Minibinder edits against a phage protein: predicted effects on the interface

The target is a phage protein, of which the sequence shown may be one domain.

Target sequence: MKIEGLKIGQTVFVKGIITDIEKDEILDLEIHTSENNFYVNSSDVYASPIQQKIEVPQCVIDWVDDSRERDYEFDEWFDPDNHPLEVYKWLNCKNKRQADINALALVTLIVNGPDAVTVQKEKLYTVEIPNPNRNSKGCAKFRLEKLGDKVYLVKRKSKDVYQNKDSQKLTEQEIRKDFDWAWQQGFAEEVTE

Starting minibinder, 63 residues: MPILTFKGPITKGNVTLEAYDMEEDGIPIEVLTAIYEDKDGEITTTTFYIDDDTGMQLAQIKN

The predicted pose of the binder on its target:
Amino acid sequence: MKIEGLKIGQTVFVKGIITDIEKDEILDLEIHTSENNFYVNSSDVYASPIQQKIEVPQCVIDWVDDSRERDYEFDEWFDPDNHPLEVYKWLNCKNKRQADINALALVTLIVNGPDAVTVQKEKLYTVEIPNPNRNSKGCAKFRLEKLGDKVYLVKRKSKDVYQNKDSQKLTEQEIRKDFDWAWQQGFAEEVTE
Amino acid sequence: MPILTFKGPITKGNVTLEAYDMEEDGIPIEVLTAIYEDKDGEITTTTFYIDDDTGMQLAQIKN
């Protein structure tokens, strides 16, 4: 790897061999690389490069957990008549390759358990629509807010941005259903914790 | 009392926003109009009527 392509903060992997184990030490492993020995905590060591676990929606994890308590046979998890609506939609999404990946993720969750997957965190957004009326009271902004199954335009004071209720945290799909014009013009900002 | 306060439109990309204040039967209302080109290339106007006291949407009209 050429040094010009490297950046500070970049994660890298180095081949090493365990040369000593001292179970009573905080730095319990001695690692030997080609030119160096050093000590580390065993919890910081990976036997292979980190592999990202398959992401699975929470609703699928919850359904599999519930189904295990009901003693499902393996084929019962794949019977469409047993699928809750949101699990069915995930398994039968529009992109055929993604549907196959999701089926593999379901098998992985069933066979290897919940520790073999990670929870898919759906990205959430807040939407602020600029108010052209400069004299509007309280410097209020227009926001999108969900009530039931519909998204509405509301007027909220700008000082309340960090007091965003869960109802103002929307998925891309929820925004684009009726407010695709706002999504296309970049009025949505991703919520970061 | 006339409560109409209008400022010139805000345009971002293909969206133009206009807003003004009005009153209906003693209720203060802020009106926002979004003018945009839909996916078919047609100019679409959506107007929102918002209760200025509660901040809640009262009506939406799309043309």
């Amino acid at each position: 790897m050429k040094i010009e392509g490297l950046k500070i903060g970049q994660t890298v992997f180095v081949k090493g061999i365990i040369t000593d184990i001292e179970k009573d030490e905080i730095l319990d492993l001695e690692i030997h690389t080609s030119e160096n020995n050093f000590y580390v905590n065993s919890s910081d060591v990976y036997a292979s490069p980190i592999q990202q676990k398959i992401e699975v929606p929470q609703c699928v994890i919850d359904w599999v957990d519930d189904s295990r308590e009901r003693d499902y046979e393996f084929d019962e998890w794949f019977d469409p008549d047993n699928h809750p609506l949101e699990v069915y939609k995930w398994l039968n999404c529009k992109n055929k390759r993604q549907a196959d990946i999701n089926a593999l993720a379901l098998v992985t969750l069933i066979v290897n358990g919940p520790d073999a997957v990670t929870v898919q965190k759906e990205k959430l957004y807040t939407v602020e629509i600029p108010n052209p009326n400069r004299n509007s009271k309280g410097c209020a902004k227009f926001r999108l807010e969900k009530l039931g199954d519909k998204v509405y335009l509301v007027k909220r004071k700008s000082k309340d941005v960090y007091q965003n209720k869960d109802s103002q945290k929307l998925t891309e799909q929820e925004i684009r259903k009726d407010f695709d014009w706002a999504w296309q013009q970049g009025f949505a900002e991703e919520v970061t914790e | 009392m006339p409560i109409l306060t209008f400022k010139g439109p805000i345009t971002k990309g293909n969206v133009t926003l206009e807003a003004y204040d009005m009153e209906e039967d003693g209720i203060p209302i802020e009106v926002l109009t979004a003018i945009y080109e839909d996916k078919d290339g047609e100019i679409t106007t959506t107007t929102f009527y918002i209760d200025d006291d509660t901040g809640m949407q009262l009506a939406q009209i799309k043309n």

All structures and binding effects reported here are computed, not measured, and whether any of these designs binds in reality is unknown.

Trial 1. The edits are F to L at position 48 and M to D at position 56, both in the binder, and together they are predicted to be advantageous. Position 48 lies on strand 4, where F48 packs against L153, F179 and W181 of the target. L48 keeps L153 and F179 but loses W181. Position 56 is in the loop after that strand. M56 packs on target V154, whereas D56 forms a salt bridge with target R156. The opposite charges of D56 and R156 may contribute to the gain, though the trial does not separate the two edits. The double mutant becomes the reference.

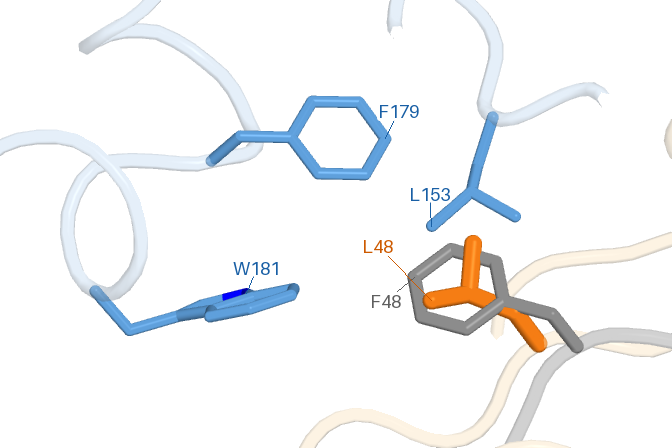
F to L at position 48, with the old side chain in gray, the new one in orange and target residues L153, F179 and W181 in blue. In every panel, a dashed line is a polar contact in that particular model; the description keeps to bonds found in a majority of the models.

Trial 2. Three binder edits are combined: P to K at position 9, E to K at position 37 and L to F at position 48. By the score, the triple mutant is superior to the reference. K9, on strand 1, has only marginal contact with target P132, as P9 does. Position 37, on strand 3, has no steady contact with the target before or after the edit. F48 retains L153 and F179 and regains W181 of the target, probably because its aromatic ring is larger than the leucine side chain. That contact is a plausible contributor, but the two lysines arrive in the same step and their share is unknown. This design, with K9, K37, F48 and D56, is the new reference.

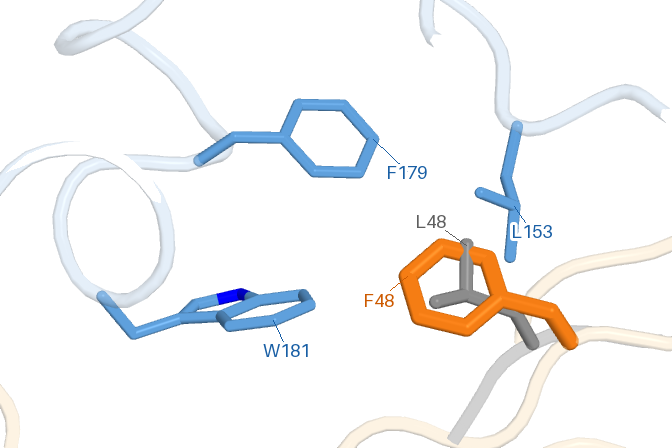
L to F at position 48, shown with target residues L153, F179 and W181.

Trial 3. T to W at position 54 and G to D at position 55 alter the binder loop after strand 4, and predicted affinity decreases. In the reference, the backbone of T54 hydrogen-bonds to target R156, and the backbone of G55 hydrogen-bonds to both K155 and R156. W54 packs on target V154 instead, and D55 has only slight contact with R156. Contacts from binder I50 to L153 and from Q57 to Y152 also disappear. The larger side chains may be hard to accommodate in a loop that binds through its backbone, although the two edits are not tested apart. The reference is unchanged.

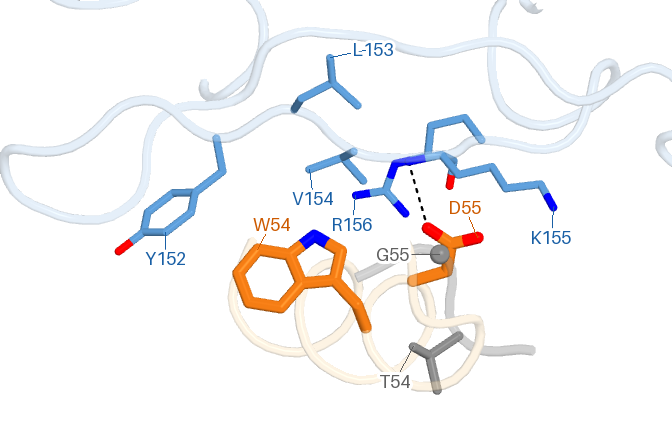
T to W at position 54 and G to D at position 55, shown with target residues Y152, L153, V154, K155 and R156.

Trial 4. The edits are D to E at position 21, Y to F at position 36 and D to E at position 52 of the binder. The combination is predicted to be tolerated, with affinity about level with the reference. On strand 2, E21 keeps the hydrogen bond that D21 makes to target N133. On strand 3, F36 still packs on target W181 and adds Q184. In the loop after strand 4, E52 loses the salt bridge that D52 forms with target K155. Phenylalanine probably serves at position 36 because it preserves the aromatic ring facing W181. The reference is retained.

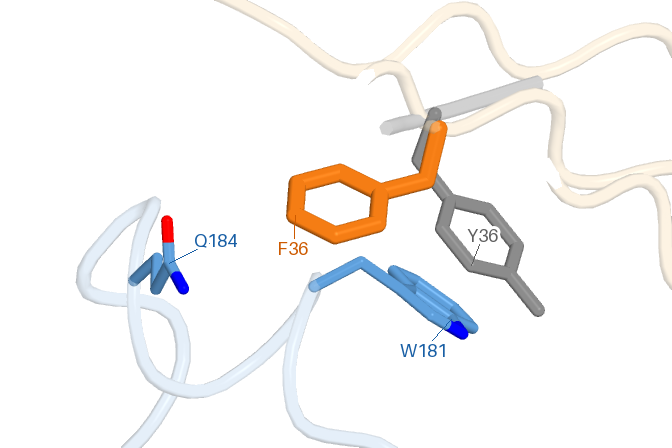
Y to F at position 36, shown with target residues W181 and Q184.

Trial 5. N to D at position 14, I to M at position 50 and D to P at position 53 are made together in the binder, and the result is inferior to the reference by the score. The backbone of D14 gains a hydrogen bond to target Q185, where N14 has only slight contact. On strand 4, I50 packs on target F142 and L153, while M50 keeps only F142. Neither D53 nor P53 touches the target steadily, but neighboring D52 loses its salt bridge with target K155. Binder L32 also loses L153, and D21 loses its hydrogen bond to N133. The rigidity of proline may disturb the loop, but the trial cannot assign the decrease to one edit. The reference stands.

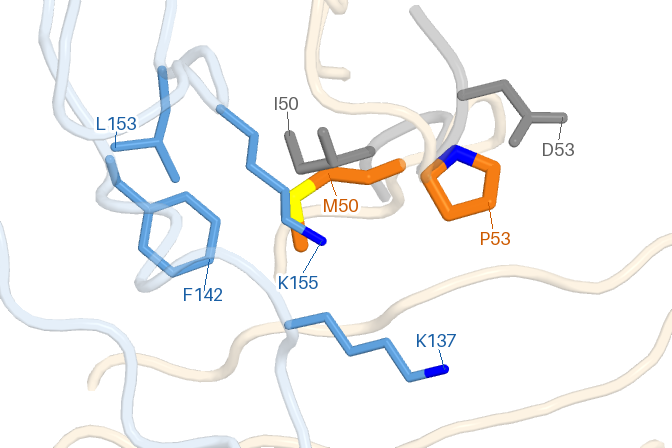
I to M at position 50 and D to P at position 53, shown with target residues K137, F142, L153 and K155.

Trial 6. The binder edits are K to L at position 7, G to I at position 8 and L to W at position 17. They are predicted to be strongly damaging. On strand 1, K7 packs on target N133, a contact L7 lacks, while I8 gains packing on P132, N133 and R134 where G8 has little. On strand 2, L17 packs on target I129, P130, P132 and W181. W17 gives up I129 and W181, packs on P130, P132 and F187, and hydrogen-bonds through its side chain to the backbone of P130. New contacts therefore do not rescue the design. The added bulk at positions 8 and 17 may force the strands out of their favored fit, though the three edits remain unseparated. The reference is not replaced.

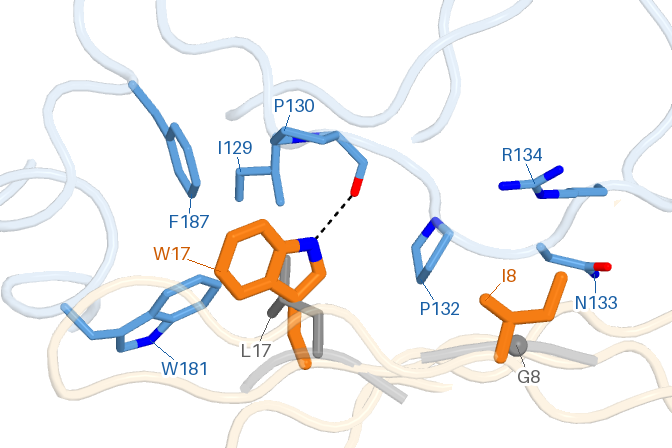
G to I at position 8 and L to W at position 17, shown with target residues I129, P130, P132, N133, R134, W181 and F187.

Trial 7. With E to L at position 30, L to F at position 32 and D to A at position 52 of the binder, predicted affinity is essentially unchanged. On strand 3, E30 packs on target K155 and forms a salt bridge with it; L30 packs on K155 and F142 without the charge pairing. F32 retains the contacts of L32 with target P132, F142 and L153 and adds I129 and W181. A52 loses the D52 side-chain salt bridge with K155, but its backbone hydrogen-bonds to the same residue. The additional nonpolar packing may offset the two lost salt bridges. The reference is kept.

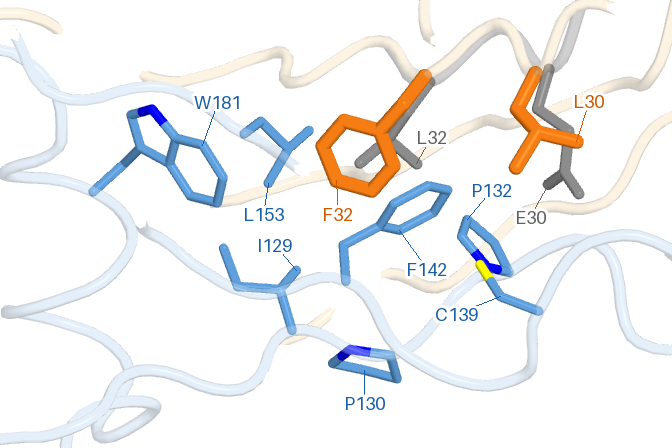
E to L at position 30 and L to F at position 32, shown with target residues I129, P130, P132, C139, F142, L153 and W181.

Trial 8. I to L at position 10 and A to Q at position 19 of the binder give a design that scores about the same as the reference. On strand 1, L10 keeps the packing of I10 on target P132 and adds P130. On strand 2, A19 packs on P132 and N133, while Q19 packs on P132 and hydrogen-bonds to N133. Elsewhere, binder D21 loses its hydrogen bond to N133 and D52 its salt bridge with K155. The polar Q19 side chain may compensate for the lost D21 bond by engaging the same target residue. No change is carried forward.

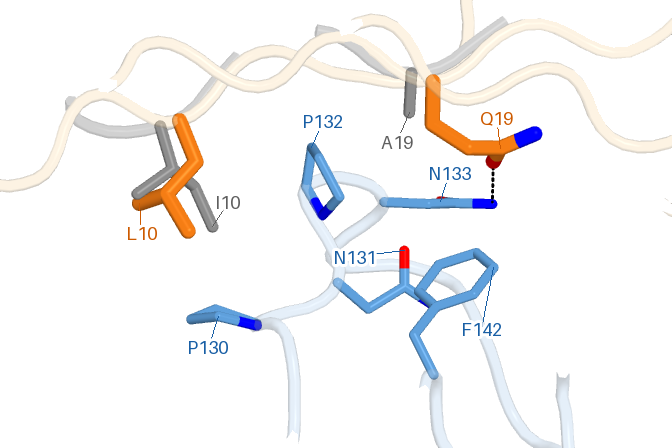
I to L at position 10 and A to Q at position 19, shown with target residues P130, N131, P132, N133 and F142.

Trial 9. The edits G to A at position 13 and L to A at position 17 are predicted to be tolerated together in the binder. L17 packs on target I129, P130, P132 and W181, but the much smaller A17 has only slight contact with P132. In the loop between strands 1 and 2, the backbone of A13 gains a hydrogen bond to target Q185, as does that of N14. Binder K12 exchanges packing on F187 for packing on Q185. These polar contacts may offset some of the lost nonpolar packing, but the contacts alone do not settle why the cost is so small. The reference remains in place.

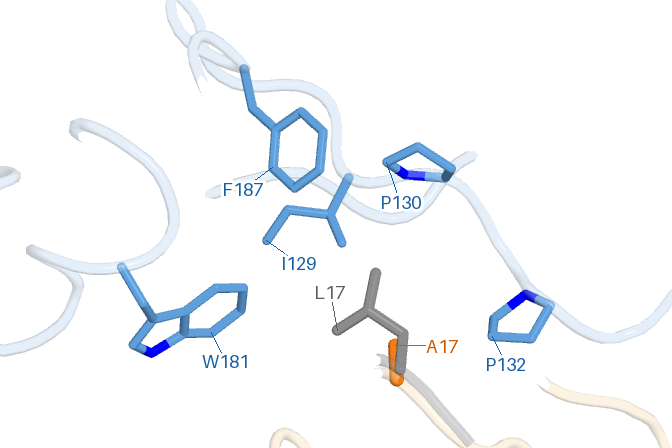
L to A at position 17, shown with target residues I129, P130, P132, W181 and F187.

Trial 10. L to I at position 32 and T to D at position 54 of the binder are predicted to be damaging as a pair. I32 keeps target P132 and F142 but loses L153. The backbone hydrogen bond from T54 to target R156 is lost, and D54 makes no steady contact. The binder also shifts on the target, and binder D21, E30 and I50 lose contacts with N133, K155 and L153 respectively. The different shape of isoleucine may suit the nonpolar site less well, but the shift and the edit at position 54 prevent a firm assignment. The reference is unaltered.

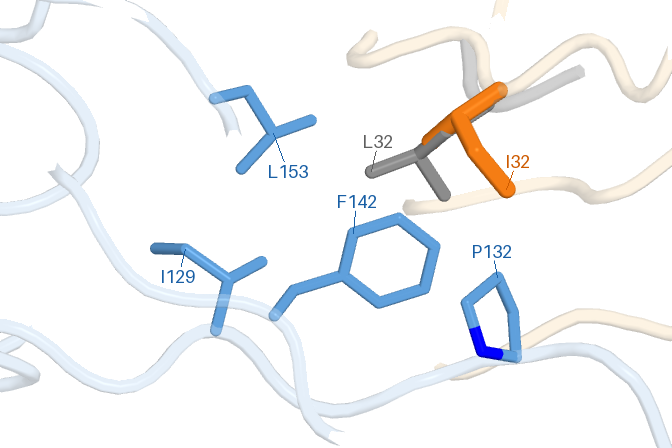
L to I at position 32, shown with target residues I129, P132, F142 and L153.

Trial 11. E to L at position 18 and D to G at position 21, both on binder strand 2, leave predicted affinity about where it is in the reference. Position 18 has only slight contact with target P132 in either form. G21 has no side chain with which to replace the hydrogen bond from D21 to target N133, and that contact is lost. Binder I10 gains packing on P130. The result suggests that the D21 bond is not essential, although a small effect could be masked by the other edit. The reference holds.

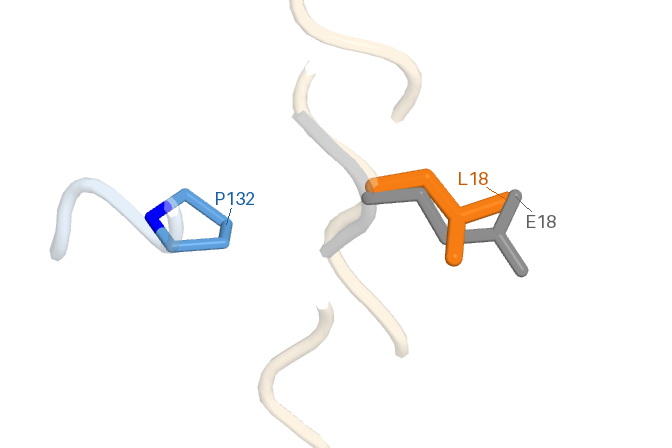
E to L at position 18, shown with target residue P132.

Trial 12. The binder edits L to S at position 32, F to A at position 48 and D to N at position 56 yield a design inferior to the reference by the score. S32 retains only F142 from the L32 contacts with target P132, F142 and L153. A48 retains L153 but loses F179 and W181. N56 replaces the salt bridge of D56 to target R156 with a hydrogen bond. Smaller side chains at positions 32 and 48 probably leave the nonpolar surface less well covered, but the individual costs are not resolved. The reference carries on.

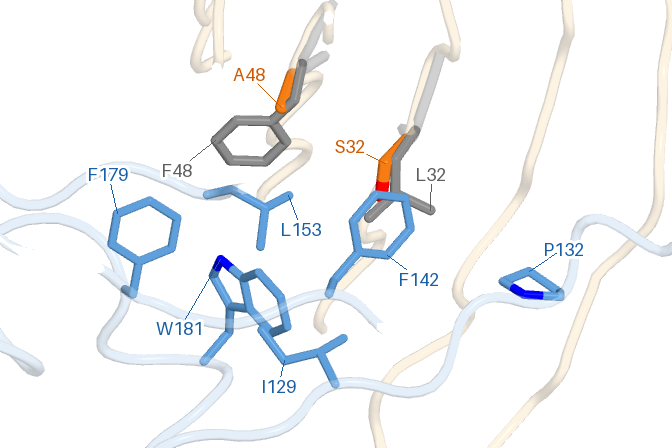
L to S at position 32 and F to A at position 48, shown with target residues I129, P132, F142, L153, F179 and W181.

Trial 13. I to V at position 10 and E to V at position 18 of the binder are predicted to be neutral in combination. V10 still packs on target P132, and V18, like E18, has only slight contact with it. Binder K12 gains packing on P130, the N14 backbone gains a hydrogen bond to Q185, and E30 gains one to N131, while L32 loses L153. Valine probably suffices at position 10 because it remains nonpolar. The reference is again retained.

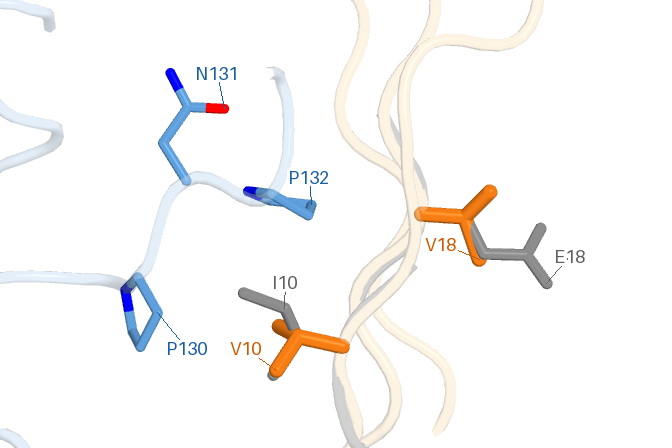
I to V at position 10 and E to V at position 18, shown with target residues P130, N131 and P132.

Trial 14. L to A at position 17 and Y to R at position 36 of the binder decrease predicted affinity. A17 again loses nearly all the packing of L17, touching only P132 slightly. R36 still packs on target W181, and N14 gains a hydrogen bond to Q185, but the G55 backbone loses its bond to R156. Since A17 is tolerated in Trial 9 beside a different edit, suspicion falls on R36, whose charged side chain lacks the aromatic ring of tyrosine. This remains an inference, because R36 is not tested alone. The reference does not change.

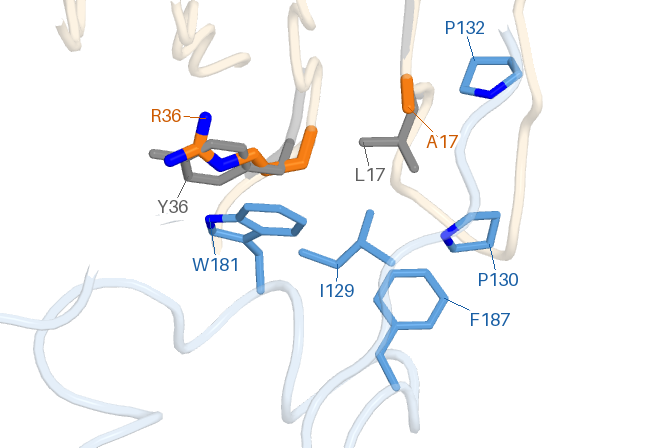
L to A at position 17 and Y to R at position 36, shown with target residues I129, P130, P132, W181 and F187.

Trial 15. E to D at position 30 and Q to I at position 57 of the binder are tolerated by prediction, with no clear shift in affinity. D30 keeps the salt bridge with target K155 but not the packing. In the loop after strand 4, Q57 packs on Y152 and its side chain hydrogen-bonds to the backbone of L153; I57 packs on both residues instead. Nonpolar packing may compensate for the lost hydrogen bond at position 57. The reference is preserved.

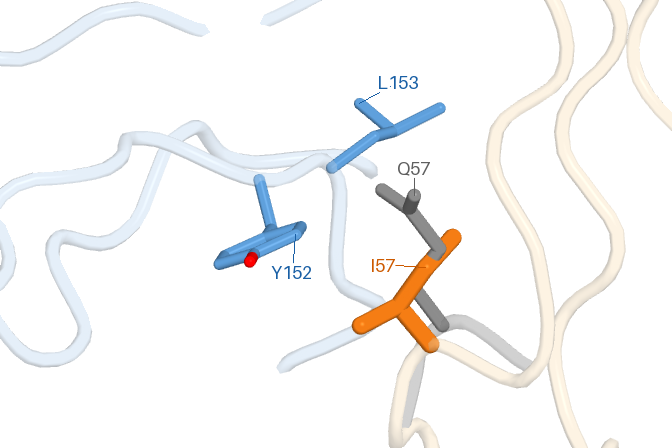
Q to I at position 57, shown with target residues Y152 and L153.

Trial 16. Y to F at position 36 and F to W at position 48 of the binder produce a design level with the reference by the score. F36 keeps its packing on target W181, and W48 keeps L153, F179 and W181. Binder L17 loses its contact with I129. Both substitutions preserve an aromatic side chain, which probably explains why they are accepted. The reference is not displaced.

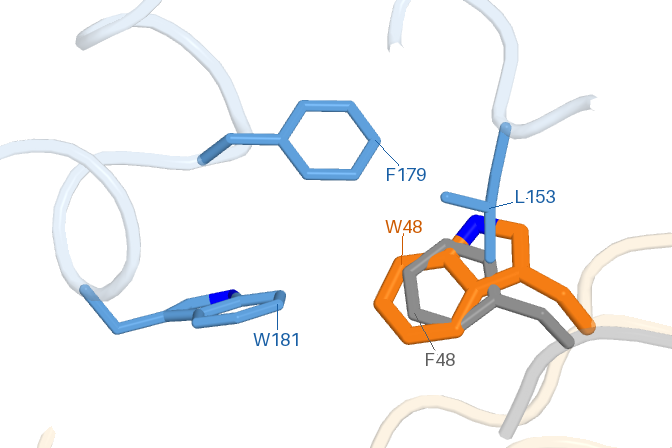
F to W at position 48, shown with target residues L153, F179 and W181.

The best design overall is the one from Trial 2, predicted to be far superior to the start. It differs from the starting sequence by K9, K37 and D56, with F48 restored.

Final sequence: MPILTFKGKITKGNVTLEAYDMEEDGIPIEVLTAIYKDKDGEITTTTFYIDDDTGDQLAQIKN

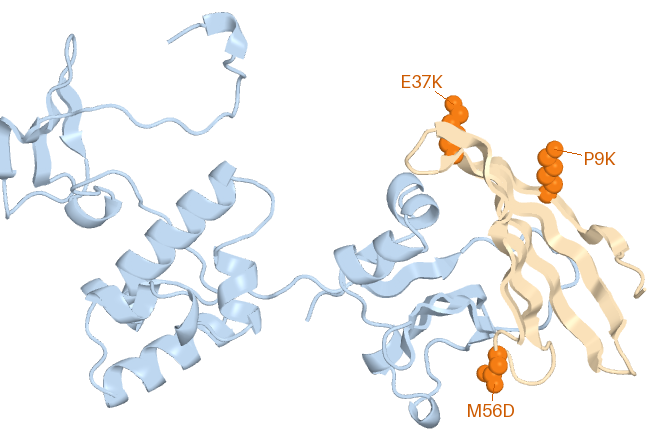
The whole final complex, with the target in pale blue, the binder in pale orange and the side chains that differ from the start as orange spheres.

Taken together, the predictions favor a nonpolar binder face on strands 3 and 4, set against P132, F142, L153, F179 and W181 of the target. At position 48, an aromatic side chain reaches W181, and F and W score alike; L loses that contact, and A appears in a damaging combination. Position 32 favors a large nonpolar side chain, with L and F both acceptable, whereas I and S occur only in inferior combinations. Position 36 favors Y or F against W181, and R is suspect. At position 10, I, L and V all serve.

The loop after strand 4 is favored when the backbone at positions 54 and 55 can reach K155 and R156, so retaining T54 and G55 is the cautious choice. An acidic residue at position 56 suits R156, although its separate benefit is unproven. The acidic residues at positions 21, 30 and 52 make polar contacts but appear replaceable in the combinations tried. At position 17, L packs well and A can be tolerated, while W belongs to the most damaging combination, together with the loss of K7 and G8. K9 and K37 accompany a predicted gain without firm contacts to explain it. The predictions therefore advise against bulk at positions 8 and 17, proline at position 53 and small or polar replacements at positions 32 and 48, with the caution that these edits are tested only in company.